Designing a nanobody against the molybdopterin synthase sulfur carrier subunit

The nanobody covered a largely hydrophobic surface of its target, the molybdopterin synthase sulfur carrier subunit from a BD1-7 clade bacterium. There, strands bearing valine, alanine and phenylalanine met loops that presented a second phenylalanine, a histidine-glutamine-isoleucine stretch and a pair of prolines near the C-terminus.

Target sequence: MIRVLFFAKLREDLGVESLDIGFDSDIQSIHDIIARIRDQRGNDFADNITADGIVTALNHQIVKGNLPVNDGDEVAFFPPVSGG

Starting nanobody: QVQLQESGGGLVQAGGSLKLSCTASGLVSSLETMGWFRQIARKKREFVASILLEYGMRNYLDSVKGRFIISRDDAKNTLYLQMNSLKPEDTAVYYCAAVGVMSFSEDSEDWDYWGQGTQVTVSS

This is the structural model for those sequences.
Amino acid sequence: MIRVLFFAKLREDLGVESLDIGFDSDIQSIHDIIARIRDQRGNDFADNITADGIVTALNHQIVKGNLPVNDGDEVAFFPPVSGG
Amino acid sequence: QVQLQESGGGLVQAGGSLKLSCTASGLVSSLETMGWFRQIARKKREFVASILLEYGMRNYLDSVKGRFIISRDDAKNTLYLQMNSLKPEDTAVYYCAAVGVMSFSEDSEDWDYWGQGTQVTVSS
């Protein structure tokens, strides 16, 4: 399983603080996780976590790009950072 | 209302290690992000690493990933930077910084509180 977390305004807007995504041969990268979420939760949900300024973390480290994932990994999405 | 004090700097040979500390005092409950910047003479302060205090999410300058480890002792209000495999280009004055909001900014102008700096010198 991969644990997916949503923080701050994303958590409020999506109404979900976490999801568990099954780790199988179709899940190899962060983009595959997003594709699975789009399939399970719909386009509006997935568009919110892929909008400009969304910050992604993998295993408590902020990352950029489509990184590979492993079983037991944690992926987090943060909204665009505001100054206040 | 927040004071930051760095320690642990010094002279080390290339390939060596140092651990920097930053103790926060004052209104520390207002802080949400802490980090480290460094300054090489006459240049802008360069982002090194940061951590979101509540969530523990960390961000690193690409050139220090895998060599530097940012961490925090919540009980002591102390931020650390473990610097391994040091290179001459890591020579700089290292500053502890903090801000009262969740921030992923690498721009020094977005940070409100600063320490006095501690010198790290890496000899070849």

All structures here were modelled, and every effect on binding was a prediction drawn from them, not a measurement. Residues were numbered sequentially along each chain, without an antibody numbering scheme.

At the start, the binder's CDR2 gathered L52, Y55 and M57 around target F78, while the backbone of binder R58 hydrogen-bonded to the backbone of target H60 and I62. Framework residue Y60 rested against target Q61, and CDR3 reached the target through V101, M102 and F104. Each mutant was made from the best design so far, called the working design, and compared with it.

1. The substitution S103A removed the hydroxyl from a CDR3 serine that only grazed target V81. Predicted binding was essentially unchanged, and the working design kept serine. The alanine made no steady target contact, and the hydroxyl seemed to contribute little in this setting.

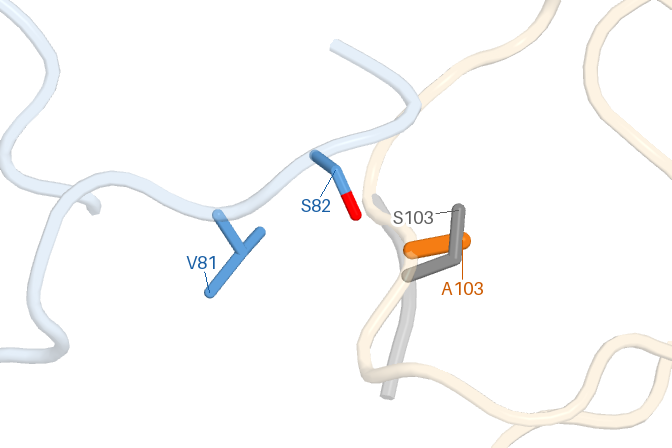
Binder S103A is shown near target V81 and S82, with the old side chain in gray, the new one in orange and target residues in blue. These views use one predicted model apiece and draw its polar contacts as dashes; only those that persist from model to model count as bonds in the text.

2. Y55G and G56R altered adjacent CDR2 positions, where the tyrosine had packed against target F7 and F78 and the glycine had brushed target H60. The mutant underperformed in silico and was dropped. It could not be placed reliably on the target. Stripping away a hydrophobic side chain could have been responsible, as could putting a bulky, charged residue in place of a flexible glycine.

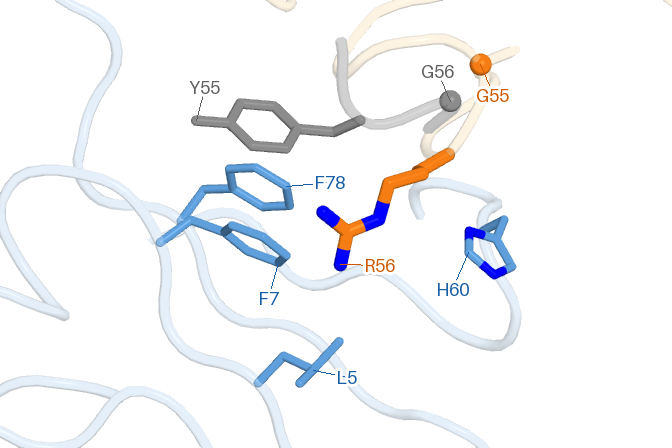
Binder Y55G and G56R are laid onto the earlier design's pose, with target L5, F7, H60 and F78.

3. N59F put an aromatic ring in place of a CDR2 asparagine that lay against target I62. This mutant came out behind in the prediction, so asparagine stayed. No trustworthy binding pose emerged. Although phenylalanine often pairs well with isoleucine, the ring may have been too large for this spot.

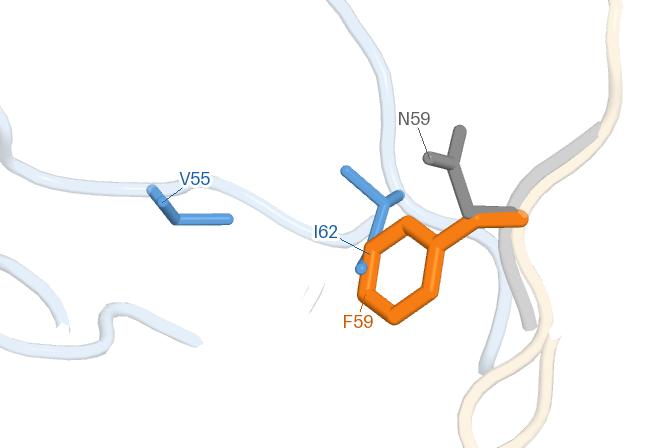
Binder N59F is superimposed on the earlier design's pose beside target V55 and I62.

4. Y55F removed the hydroxyl from the CDR2 ring that met target F7 and F78, while S103K replaced the CDR3 serine that skimmed target V81. Predicted binding was weaker, and neither substitution was kept. With the pose uncertain, the cost of losing the hydroxyl could not be separated from that of bringing a charge near a hydrophobic residue.

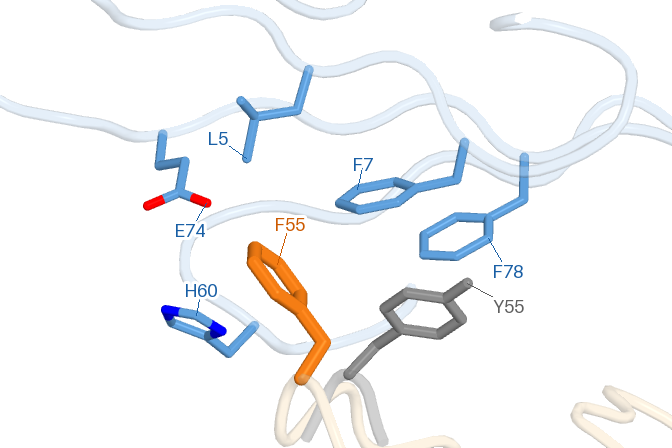
Binder Y55F is shown among target L5, F7, H60, E74 and F78.

5. R58T shortened the CDR2 residue whose backbone paired with target H60 and I62. The prediction stayed about level, and arginine remained. Threonine preserved both backbone pairings and added a hydrogen bond to the backbone of target H60. This position appeared to work mainly through its main chain.

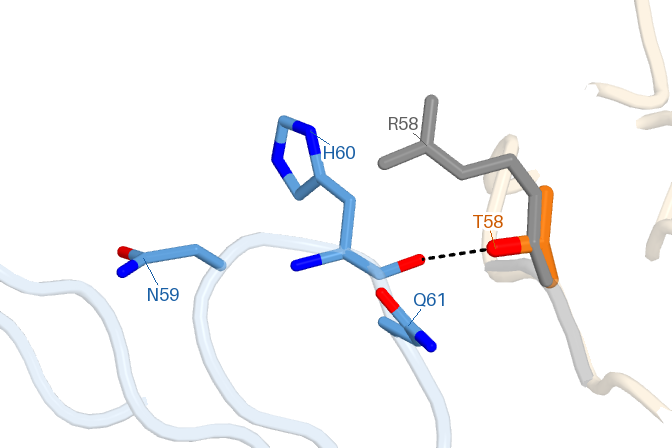
Binder R58T is shown beside target N59, H60 and Q61.

6. M57I exchanged a CDR2 methionine, which touched target F7, H60 and F78, for a branched hydrophobic residue. The modelled interface improved, and the mutant became the working design. Isoleucine retained target H60 and F78, gave up target F7, and gained target A57 and I62. Its compact, less flexible side chain probably fitted this nonpolar patch more closely.

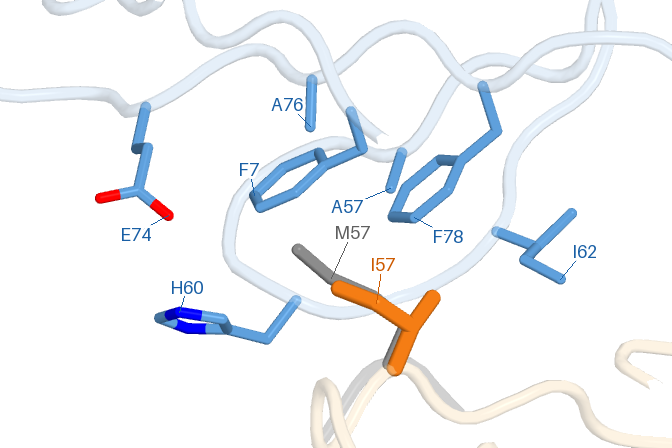
Binder M57I is shown with target F7, A57, H60, I62, E74, A76 and F78.

7. G56N gave a small polar side chain to the CDR2 glycine that lightly touched target H60. The mutant performed about the same in silico and was not adopted. Asparagine had the same marginal contact with that histidine, apparently adding nothing to this interface.

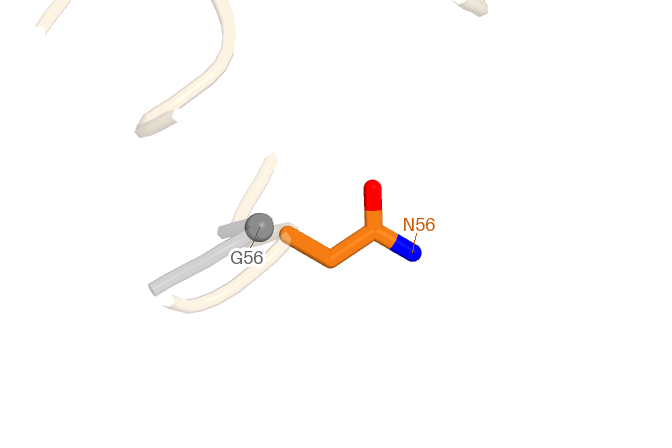
Binder G56N is shown with no target residue close enough to be drawn.

8. N59E introduced a negative charge at the CDR2 position resting on target I62. Predicted binding was far weaker, and the working design kept asparagine. The model found no dependable pose. A carboxylate is costly to strip of water beside a hydrophobic side chain, and since phenylalanine had also fared poorly here, added size may have mattered too.

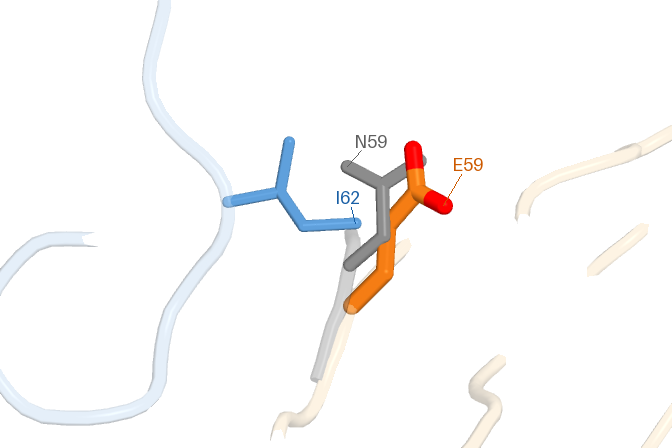
Binder N59E is shown next to target I62.

9. Y55L and F104V replaced two aromatic residues with smaller aliphatic ones. The CDR2 tyrosine had contacted target F7 and F78, and the CDR3 phenylalanine target V55, I62, F78 and V81. The mutant outperformed the working design in silico, and both substitutions were carried forward. Binder L55 touched target F7, binder V104 met target V55, I62 and P80, and binder M102 gained a backbone-to-backbone hydrogen bond with target V81. Smaller side chains may have let the loops settle closer, though neither substitution could be credited alone.

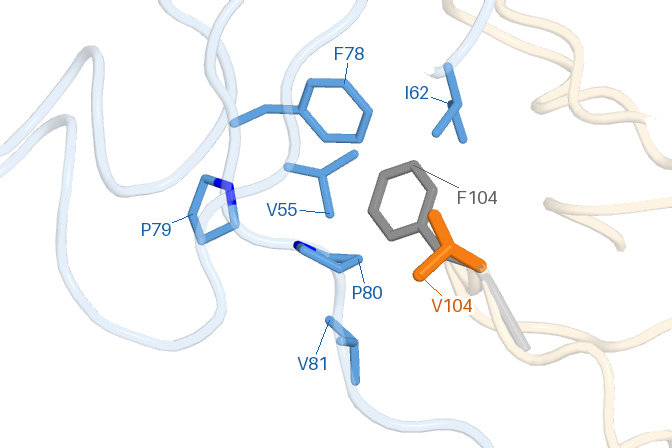
Binder F104V is shown with target V55, I62, F78, P79, P80 and V81.

10. E109Y changed a CDR3 glutamate that had no lasting contact with the target. The mutant came out far behind in the prediction and was discarded. Its placement was unreliable, and the contacts did not explain the loss. The glutamate may have helped maintain the shape of CDR3.

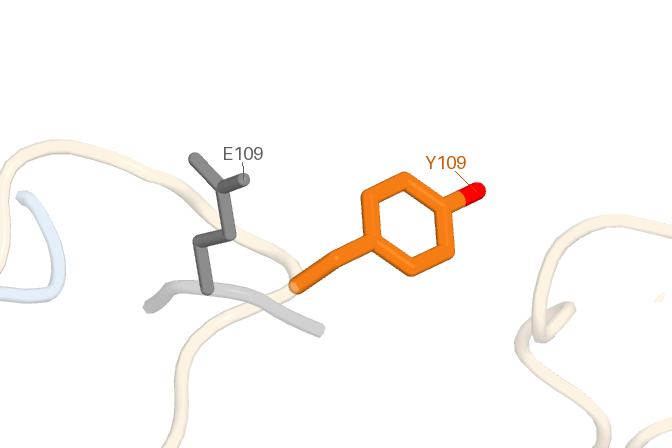
Binder E109Y is laid onto the earlier design's pose, with no target residue near enough to be drawn.

11. G56N was tried again, now alongside binder L55 and V104, with the glycine still only grazing target H60. Predicted binding was stronger, and asparagine joined the working design. Its backbone hydrogen-bonded to target H60, and neighboring binder L55 gained contact with target F78. The contrast with mutant 7 suggested that the value of this substitution depended on the residues around it.

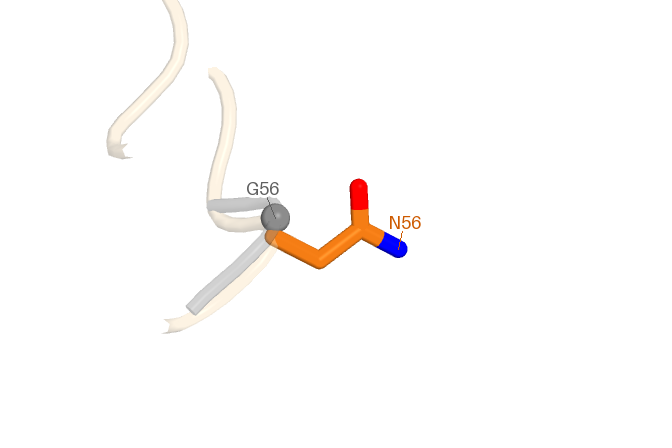
Binder G56N is seen in close-up, with no target residue within drawing distance.

12. L55T placed a small polar residue where the CDR2 leucine packed against target F7 and F78. It came with S103F in CDR3, where the serine by then hydrogen-bonded to target S82. The modelled interface deteriorated, and both were left behind. Threonine reached only target F7, while phenylalanine traded the serine's hydrogen bond for packing against target V81. Binder M102 moved its backbone bond from target V81 to S82 and also packed there. Binder I57 gained target F7, but binder V101 and V104 lost target V81 and P80, respectively. Thinner coverage of target F78, a displaced CDR3, or both could have accounted for the result.

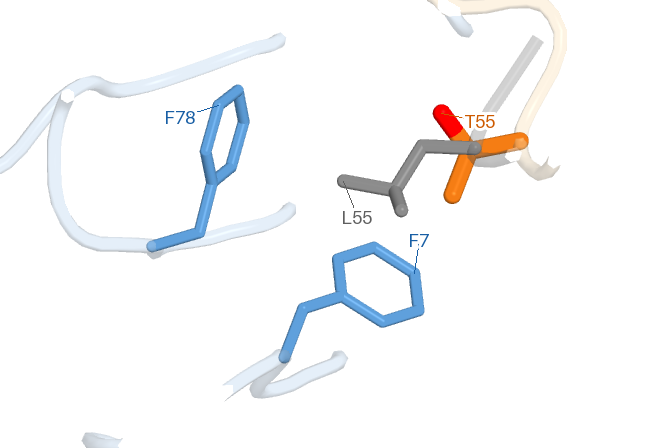
Binder L55T is shown facing target F7 and F78.

13. R58N put a neutral amide at the CDR2 position bonded through its backbone to target H60 and I62. It was expected neither to help nor to hurt, so arginine stayed. Both backbone bonds survived, again suggesting that the arginine side chain was dispensable.

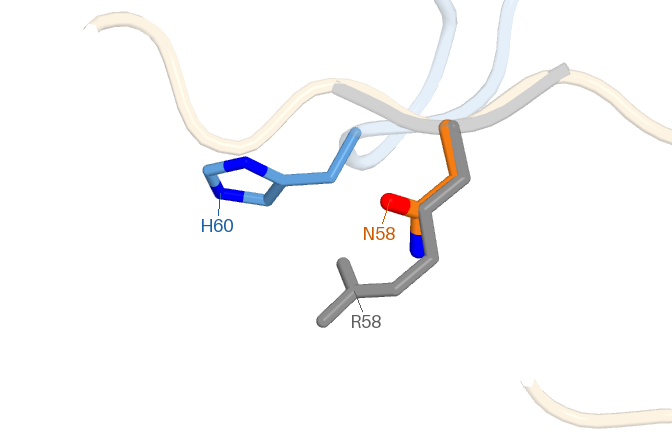
Binder R58N is shown beside target H60.

14. R58L made the same position hydrophobic, replacing the arginine paired with target H60 and I62. Predicted binding hardly moved, and the working design stood. The backbone bonds persisted, while adjacent binder I57 exchanged its contact with target H60 for one with target F7. The pairing seemed largely indifferent to side-chain chemistry.

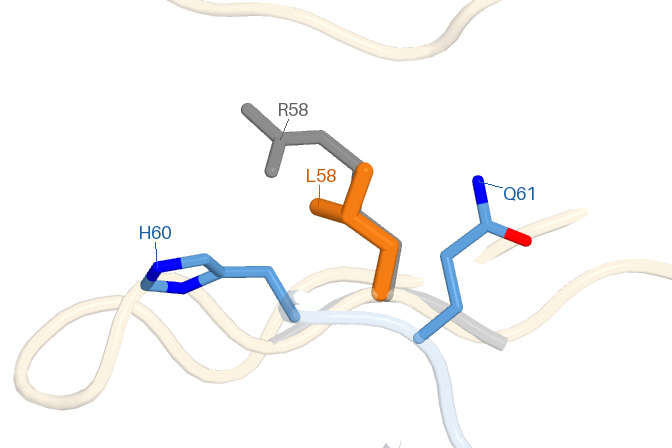
Binder R58L is shown with target H60 and Q61.

15. R58S, at that same CDR2 link to target H60 and I62, was combined with G100T, at a CDR3 position without steady target contact. The mutant came out ahead in the prediction and became the working design. Serine kept the pairing and added a hydrogen bond to the backbone of target H60, while threonine made no steady contact. Because R58T had added a similar bond without benefit, that bond was an incomplete explanation. Threonine may have stiffened CDR3, but neither substitution was tested alone.

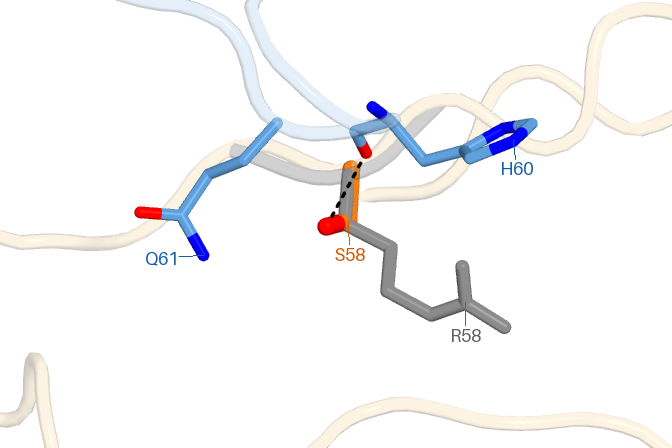
Binder R58S is shown near target H60 and Q61.

16. L52V shortened a CDR2 leucine that leaned on target F78, and I57R replaced the isoleucine nestled among target A57, H60, I62 and F78. The pair was expected to hurt greatly, and neither was retained. No convincing pose was obtained. A long, charged arginine in a mostly nonpolar patch was a plausible cause, although the shorter valine may have contributed.

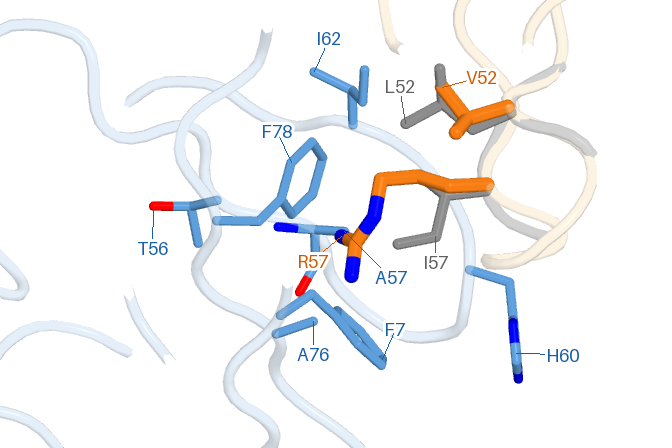
Binder L52V and I57R are laid onto the earlier design's pose, with target F7, T56, A57, H60, I62, A76 and F78.

The best design overall was mutant 15, carrying Y55L, G56N, M57I, R58S, G100T and F104V. It far outperformed the starting nanobody in silico, although its interface was predicted with only moderate confidence.

Final nanobody: QVQLQESGGGLVQAGGSLKLSCTASGLVSSLETMGWFRQIARKKREFVASILLELNISNYLDSVKGRFIISRDDAKNTLYLQMNSLKPEDTAVYYCAAVTVMSVSEDSEDWDYWGQGTQVTVSS

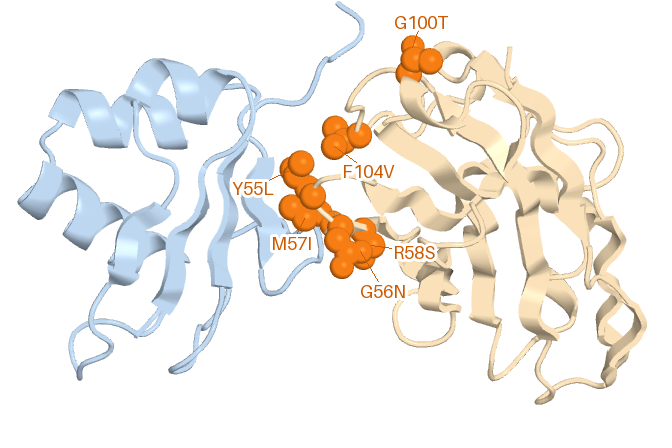
The whole final complex is shown with the target in pale blue, the binder in pale orange and the side chains that differ from the start as orange spheres.

Against this target, the predictions favored aliphatic packing supported by backbone hydrogen bonds. Binder L52, L55, I57 and M102 covered target F78, with isoleucine preferred over methionine at binder position 57. Binder V104 met target V55, I62 and P80, and the L55 and V104 pair was preferred to the original aromatics. Backbone bonds joined binder position 58 to target H60 and I62, and binder M102 to target V81. In the binder, position 58 tolerated varied side chains, position 59 did best with its original asparagine, and asparagine at position 56 was favored once L55 and V104 were present.

The predictions disfavored phenylalanine and especially glutamate at binder position 59, as well as tyrosine in place of binder E109, despite its lack of steady target contact. Less certainly, because the substitutions came in pairs, they argued against a charge at binder position 57, glycine or threonine at 55, and large residues at 56 or 103.